Design review of a minibinder against levodione reductase

The starting design is a 66-residue minibinder with three helices and a short strand, set against levodione reductase from Micrococcales. Its strand pairs with a target strand, its first two helices lie on either side, and its third helix makes little contact. All structures and binding changes here come from computer predictions, and none is measured at the bench.

Target sequence: MDDFSPIHEVSDETLERVFNVNVFGLIKLTRAVVPFMIEHGHGSIVNIASEAALRGSSAGLAYTASKNAVVGVTKNTAYMYEQHNIRVNAVAPGGTLTGMRPGKVSAFGQTRLDEHVADAPLALPEALAASITFLLSRDGININGAVLPSDGGESVY

Starting binder sequence: SSEEALEALRELLDYIRERLREQGLLKSGFVIVQIYSEFYDYVRDDPEAVAELDEEVEEFREDLLR

Predicted starting complex, target first:
């Protein structure tokens, strides 16, 4: 769980956990899948970033950094395998998937993040699914290396 | 709660499956969605819920890649 820690409070445990799950796990799965897509002669990958990859005001340091790393993986993989007919894009969801945050958080971080209120509507899972499948499908054939906000406009605040 | 997170995952995956089926992309072997990390943090302290997350995501991957 992201604990809203600012840089001076973030623990090594939180950093390592967040990057292992959000970044290294994603890289390892992509590494395993791409050879099969090369063999098939085409592929389409959608990674899940976050609106935290689009602005600095949404989460603690570790989560924010990790979701920006996902954008980097998306763009690099899109470039490296373009000539293999593999498209790689990301969606950046907002509060729909991350609004479930029980537990203890940094008081410093919570206070600062609360000063930036983005009261965007809760997006339905069906709406997020539509964004994901748009990028995956033939409708997205001319889209590669993109990060699509799917957050009801939350990230413009 | 971990239960709420797992229900949200199932609903999302079902909508994705439905849209991919309509386009003939289920079991195509060339599409993938990397969604595990979005739900892991909500269930990581509940080993039974982690096992359910792992199963749901693996079944979904098989639906796309097979």
């Amino acid at each position: 769980m992201d604990d809203f820690s600012p840089i001076h409070e973030v623990s090594d445990e939180t950093l390592e956990r967040v990057f292992n799950v959000n970044v290294f796990g994603l890289i390892k799965l992509t590494r395993a899948v791409v050879p099969f897509m090369i063999e098939h002669g085409h592929g389409s990958i959608v990674n899940i970033a976050s609106e935290a990859a689009l602005r600095g005001s949404s989460a603690g340091l570790a989560y924010t950094a990790s979701k920006n790393a996902v954008v980097g993986v998306t763009k690099n993989t899109a470039y490296m395998y373009e000539q293999h007919n593999i498209r790689v894009n990301a969606v950046a969801p907002g509060g729909t998937l991350t609004g479930m945050r029980p537990g203890k958080v940094s008081a410093f971080g919570q206070t600062r993040l609360d000063e930036h209120v983005a009261d965007a509507p809760l997006a339905l899972p069906e709406a997020l699914a539509a964004s994901i499948t748009f990028l995956l499908s033939r409708d997205g054939i001319n889209i590669n290396g993109a990060v699509l906000p799917s957050d009801g406009g939350e990230s413009v605040y | 709660s971990s239960e709420e997170a797992l229900e949200a995952l199932r609903e999302l995956l079902d909508y994705i499956r439905e849209r991919l089926r309509e386009q003939g992309l289920l079991k195509s072997g060339f599409v993938i969605v990397q969604i595990y990390s979005e739900f892991y943090d909500y269930v990581r302290d509940d080993p039974e819920a982690v096992a359910e997350l792992d199963e749901e995501v693996e079944e979904f991957r098989e639906d796309l890649l097979r």

Binder helix 1 covers the target helix running from Pro125 to Leu136. Binder residues 30 to 34 form backbone hydrogen bonds with target Ser44, Val46 and Ile48, while helix 2 reaches target Val21, Lys67 and Leu97. Below, residues belong to the binder unless marked as the target's. Each design is compared with the parent sequence, the best so far.

The first design combines Arg19Trp, Val31Tyr, Glu38Ile and Arg44Tyr, and the predicted effect is strongly negative. No reliable complex emerges. In the parent sequence, Arg19 lies against target Ala130 and Thr133, and Glu38 forms a salt bridge with target Lys67. The new aromatic rings may crowd the interface, but no single substitution can be blamed.

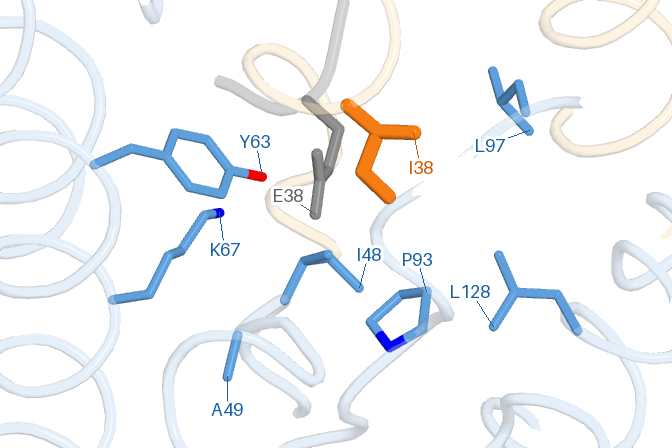
Glu38Ile near target Ile48, Lys67 and Leu97, with the old side chain gray, the new one orange and target residues blue. These views use one predicted model apiece and draw its polar contacts as dashes; the text follows the consensus of the predictions, so the two can differ.

Phe30Lys with Tyr40Glu leaves predicted binding about the same. Lys30 keeps the contact with target His42 and the backbone bond to target Ser44, and Glu40 still touches target Val21. Neither contact seems to require a ring. The parent sequence stays.

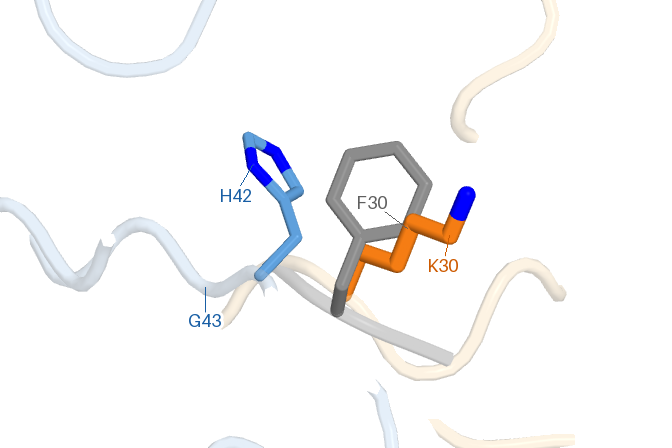
Phe30Lys beside target His42 and Gly43.

Together, Glu4Arg, Val33Ser, Gln34Arg and Phe39Met are predicted to impair binding severely, and the binder's placement becomes uncertain. Val33 had rested on target Ile132 and Leu136, while Gln34 had hydrogen-bonded to target Thr30 and the backbone of target Leu26. A polar serine in a greasy site and a long, charged arginine in a confined one are plausible causes.

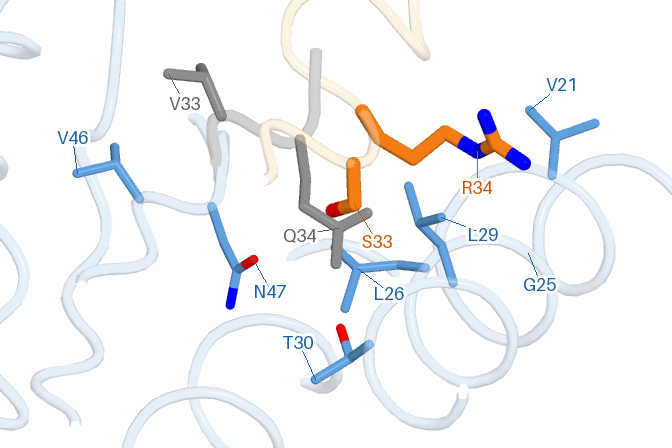
Gln34Arg and Val33Ser, laid onto the earlier design's pose, near target Leu26, Thr30, Val46 and Asn47.

For Leu12Tyr with Tyr40Asn, the predicted effect is strongly negative, with no dependable binding arrangement. Leu12 ordinarily sits among target Pro125, Leu128 and Ala129, where tyrosine may be too large. Asparagine may also be too short to replace Tyr40 against target Val21.

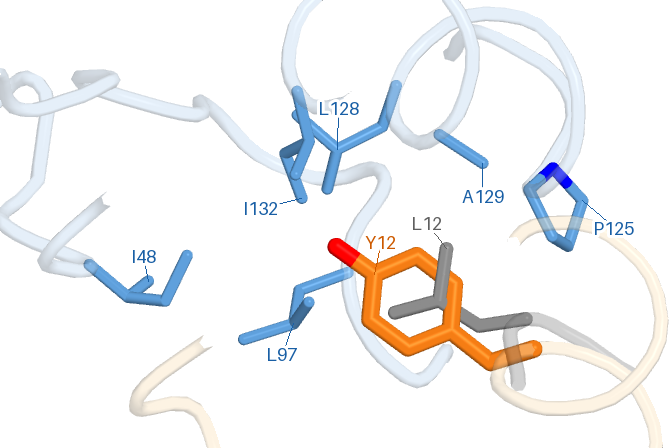
Leu12Tyr among target Pro125, Leu128, Ala129 and Ile132.

The next design, Leu12Phe with Leu20Tyr, is predicted to impair binding greatly. Both leucines had faced the same target helix, Leu20 at target Thr133. Rings might prevent the helices from settling together, although there is no trustworthy complex in which to check this.

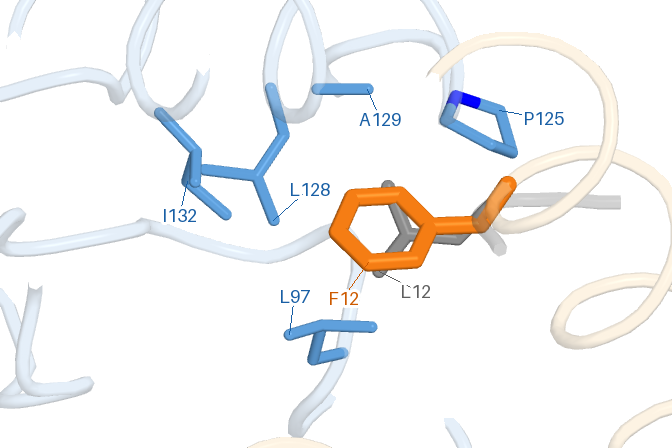
Leu12Phe near target Pro125, Leu128 and Ala129.

Gly29Leu, Phe30Val, Ser37Phe and Asp41Asn have a large negative predicted effect. Phe37 spreads over target Val21, Gly25, Leu26 and Leu29, and Asn41 bonds to target Asn22 instead of the backbone of target Met1. Meanwhile Gln34 loses its bond to the backbone of target Leu26. The added bulk may disturb its neighbours, and replacing glycine may strain the loop before the strand.

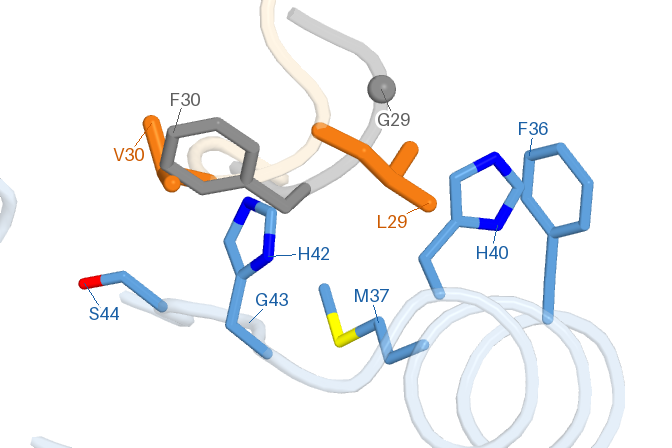
Phe30Val and Gly29Leu near target Met37, His40, His42 and Ser44.

With Leu20His, Tyr40Arg, Tyr42Trp and Arg44Trp, the predicted effect is heavily negative, and no credible docking remains. The original residues touched target Thr133, Val21, Met100 and Arg17, respectively. Tryptophan removes the like-charge pairing of Arg44 with target Arg17, but Arg40 could introduce another, and any individual benefit is hidden.

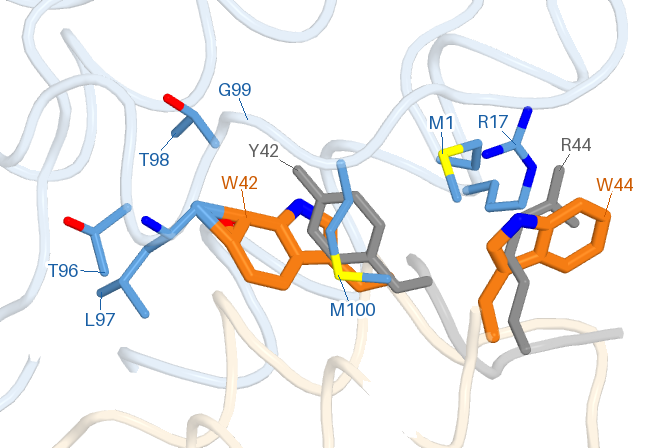
Tyr42Trp and Arg44Trp near target Met1, Arg17, Leu97 and Met100.

On its own, Glu38Leu is predicted to improve binding. It gives up the salt bridge with target Lys67, keeps the contact with target Ile48 and adds one with target Leu97. Ser37 now hydrogen-bonds to that lysine. The site appears to suit a hydrophobic side chain, with serine supplying a polar partner nearby. Isoleucine here came with other substitutions, so it is not a fair comparison. This design becomes the parent sequence.

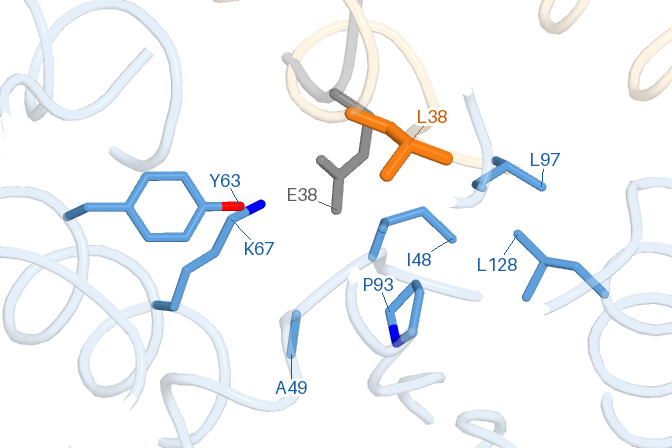
Glu38Leu among target Ile48, Lys67 and Leu97.

Glu11Tyr, Ile32Leu, Phe39Ala and Tyr42Pro are predicted to impair binding sharply, leaving the complex poorly defined. Ile32 had lain against target Ile45 and Phe39 against target Leu97. Alanine removes most of the latter side chain, and proline may distort helix 2, but their effects cannot be separated.

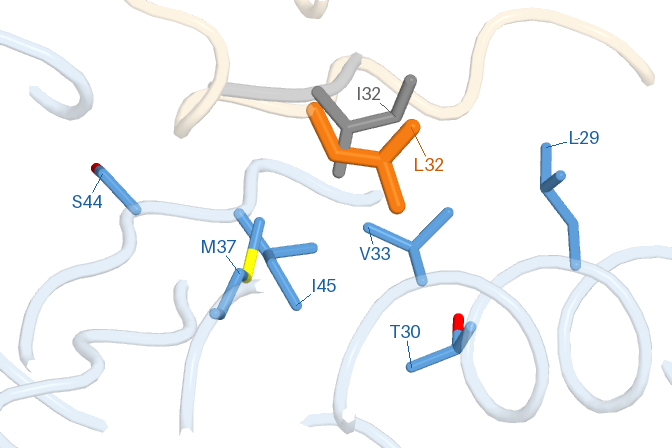
Ile32Leu near target Val33, Met37 and Ile45.

The predicted effect of Phe30Asp with Asp41Glu is positive. Where phenylalanine only leaned on target His40, Asp30 hydrogen-bonds to it, preserving the backbone bond to target Ser44. Glu41 keeps a salt bridge with target Arg17 but drops the bonds to the backbone of target Met1 and Asp2. Gln34 also gains a bond to target Asn47. The new polar contacts may explain the gain, and both substitutions are carried forward.

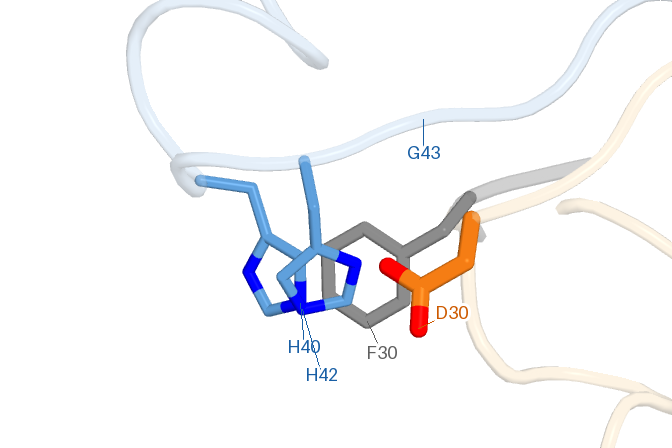
Phe30Asp beside target His40 and His42.

A design with Ser1Gln, Glu11Lys, Ser37His and Glu41Met has a strongly negative predicted effect. His37 retains the bond to target Lys67 and adds one to the backbone of target Ile48. However, Met41 cannot form the salt bridge with target Arg17, and the bond from Gln34 to target Asn47 disappears. Those losses, or crowding at position 37, may outweigh the additions.

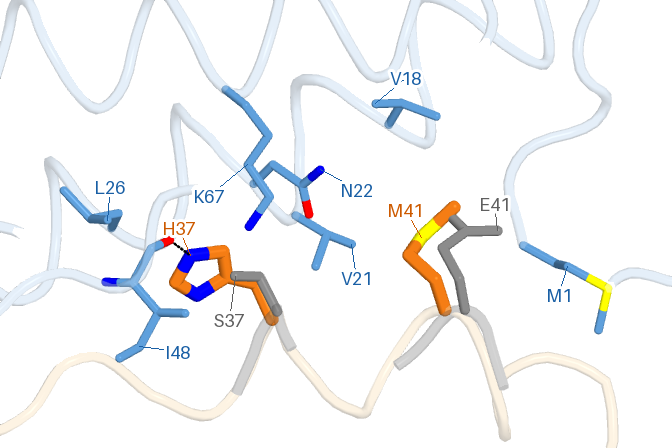
Ser37His and Glu41Met near target Met1, Val21, Asn22, Ile48 and Lys67.

Ile32Gln, Gln34Asn, Tyr42Asp and Leu65Arg together are predicted to improve binding. Gln32 keeps the strand pairing and adds target Val33 to its contact with target Ile45. The shorter Asn34 gives up target Leu29 and the bond to the backbone of target Leu26, but still bonds to target Thr30 and Asn47 and restores backbone pairing with target Ile48. Asp42 lets go of target Met1 and Met100, and position 65 stays clear of the interface. A better-seated strand is a reasonable inference, though no substitution is isolated. All four enter the parent sequence.

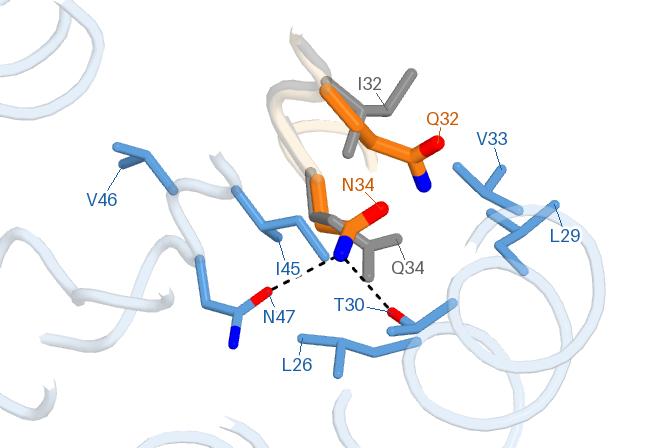
Gln34Asn and Ile32Gln near target Leu26, Thr30, Val33, Ile45 and Asn47.

Arg19Lys, Val31Ile, Asn34Leu and Glu41Val are predicted to impair binding severely, and the binder finds no convincing position. Leucine cannot make the side-chain bonds of Asn34 to target Thr30 and Asn47. Nor can valine replace the salt bridges that Glu41 now forms with target Arg17 and Arg101. These losses are likelier causes than the two conservative substitutions.

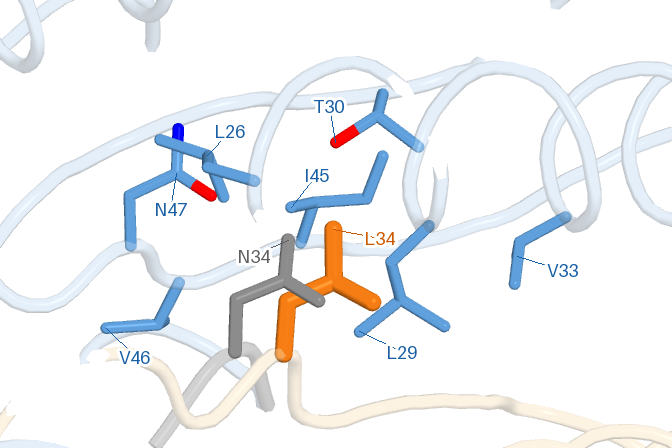
Asn34Leu near target Leu26, Thr30 and Asn47.

For Tyr15Lys, Gln32Val, Asp42Tyr and Arg44Gln, the predicted effect is negative. Lys15 loses target Pro125, Val32 trades target Ile45 for target Met37, and Tyr42 only grazes the target. Gln44 replaces a like-charge pairing with a hydrogen bond to target Arg17, which looks helpful. The contacts do not single out a cause.

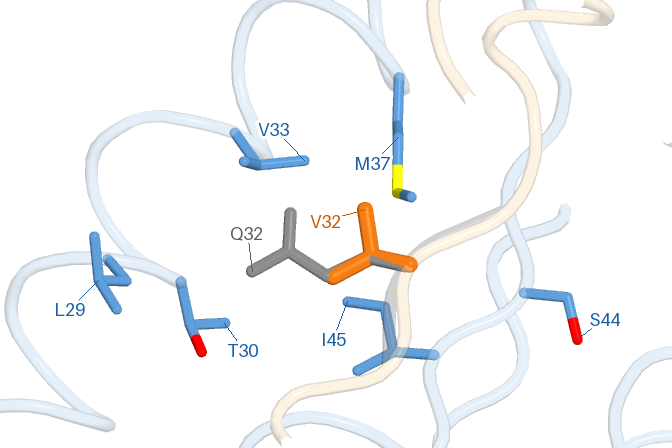
Gln32Val near target Val33, Met37 and Ile45.

Combining Leu12Tyr, Asp30Lys, Val33Ala and Tyr40His is predicted to impair binding greatly. Tyr12 reaches additionally to target Ile132, but Ala33 nearly withdraws from target Ile132 and Leu136. Lys30 loses the bond to target His40, His40 of the binder leaves target Arg17, and Asn34 loses its pairing with target Ile48. The interface seems to loosen at several points.

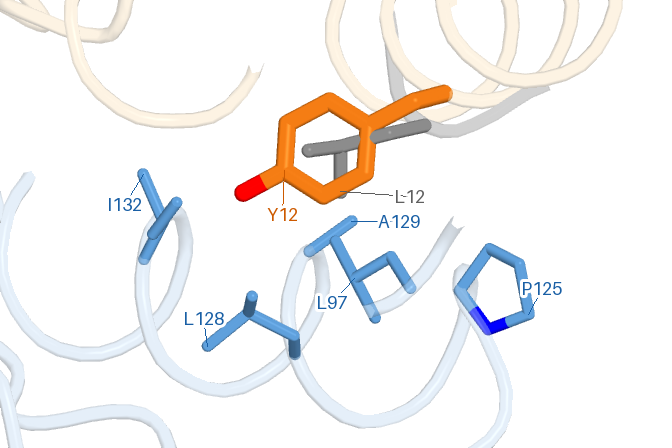
Leu12Tyr near target Pro125, Leu128, Ala129 and Ile132.

The single substitution Ile16Leu has a negative predicted effect. Leucine still meets target Ala129 and Ile132 but misses target Thr133, and farther away Asn34 loses its backbone bond to target Ile48. Since the side chains are equal in size, the branching of isoleucine probably matters to how the binder sits.

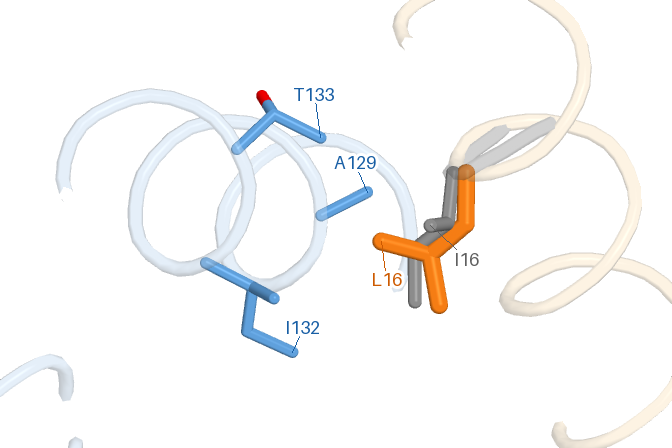
Ile16Leu against target Ala129, Ile132 and Thr133.

Ser1Gly, Tyr15Ala, Gln23Met and Glu55Arg make no appreciable difference to predicted binding. Ala15 surrenders most of the contact with target Pro125 and Glu126, while Met23 settles onto target Thr133 and Ser137, perhaps compensating. Positions 1 and 55 are off the interface. Ile16 loses target Ile132 and Thr133 here, so the lost threonine contact may not by itself explain the Ile16Leu result. The parent sequence is retained.

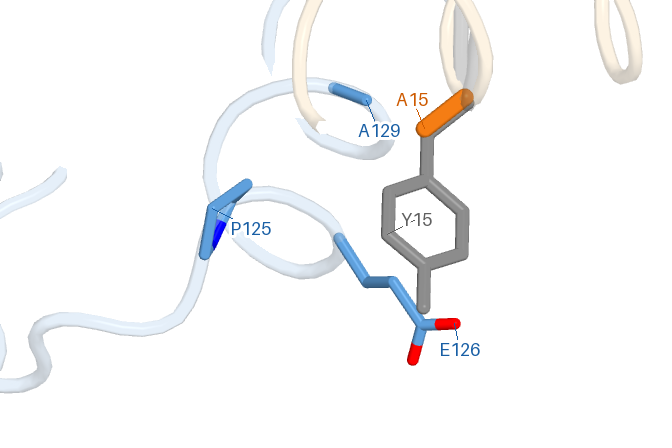
Tyr15Ala near target Pro125, Glu126 and Ala129.

Tyr40Asn alone is predicted to impair binding substantially. Tyrosine lies across target Arg17 and Val21, whereas asparagine only brushes the valine. Glutamate kept the valine contact in an earlier pair with no net predicted cost, so reach may matter more than aromatic character.

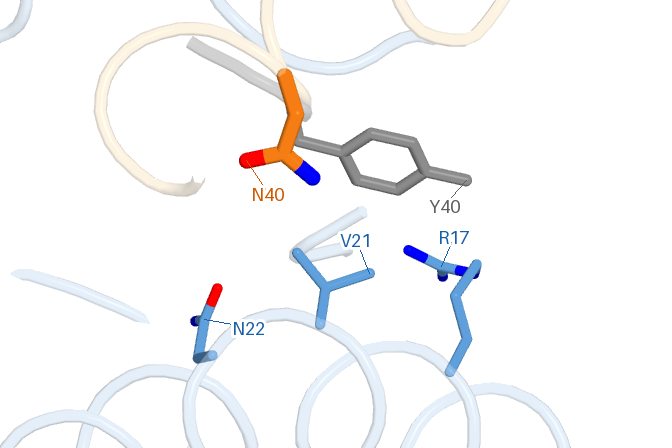
Tyr40Asn near target Arg17, Val21 and Asn22.

The predicted effect of Asp42Glu is neutral. Aspartate skims target Thr96, and glutamate extends to target Thr98 and Met100 just as lightly. Neither appears to contribute much at this edge, and Asp42 stays.

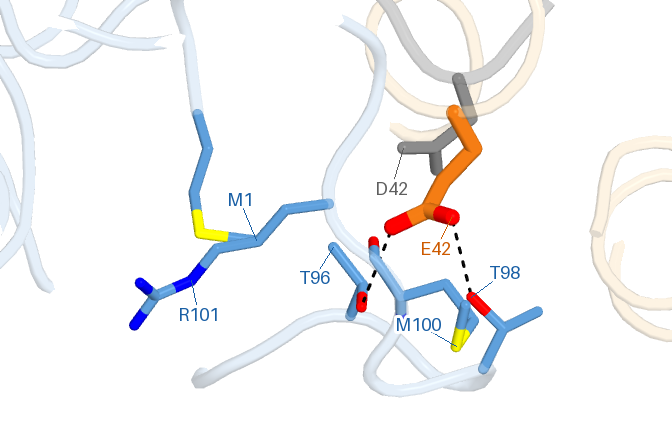
Asp42Glu near target Thr96, Thr98 and Met100.

The best design overall carries Phe30Asp, Ile32Gln, Gln34Asn, Glu38Leu, Asp41Glu, Tyr42Asp and Leu65Arg. It is predicted to bind far better than the starting design, with a confidently modelled interface.

Final binder sequence: SSEEALEALRELLDYIRERLREQGLLKSGDVQVNIYSLFYEDVRDDPEAVAELDEEVEEFREDLRR

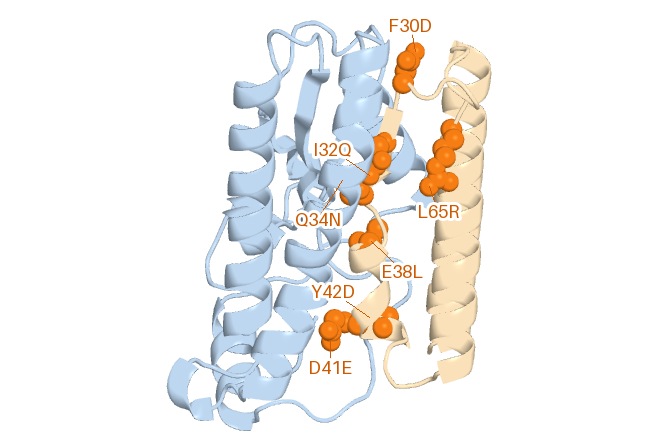
The final complex, with the target pale blue, the binder pale orange and side chains that differ from the start as orange spheres.

The predictions favor a binder whose strand pairs with target Ser44, Val46 and Ile48, flanked by closely fitted helices. Along that strand and its preceding loop, they favor an acceptor at position 30 for target His40, valine at 33 for target Ile132 and Leu136, and a short amide at 34 for target Thr30 and Asn47. These preferences come from combined substitutions. Helix 1 does best with aliphatic Leu12, Ile16 and Leu20 against the target helix. Helix 2 does best with a small polar residue at 37 for target Lys67, leucine at 38 for target Ile48, a side chain at 40 long enough to cover target Val21, and glutamate at 41 for target Arg17 and Arg101.

The clearest evidence, from single substitutions, supports Leu38 and argues against leucine at 16 and asparagine at 40. Less directly, the predictions discourage rings at 12, 20 and 37, shrinking Val33, and removing the hydrogen-bonding group at 34 or the charge at 41. Positions 15 and 42 appear more forgiving. Additional contacts are a poor guide when they come at the expense of the strand's hydrogen bonds.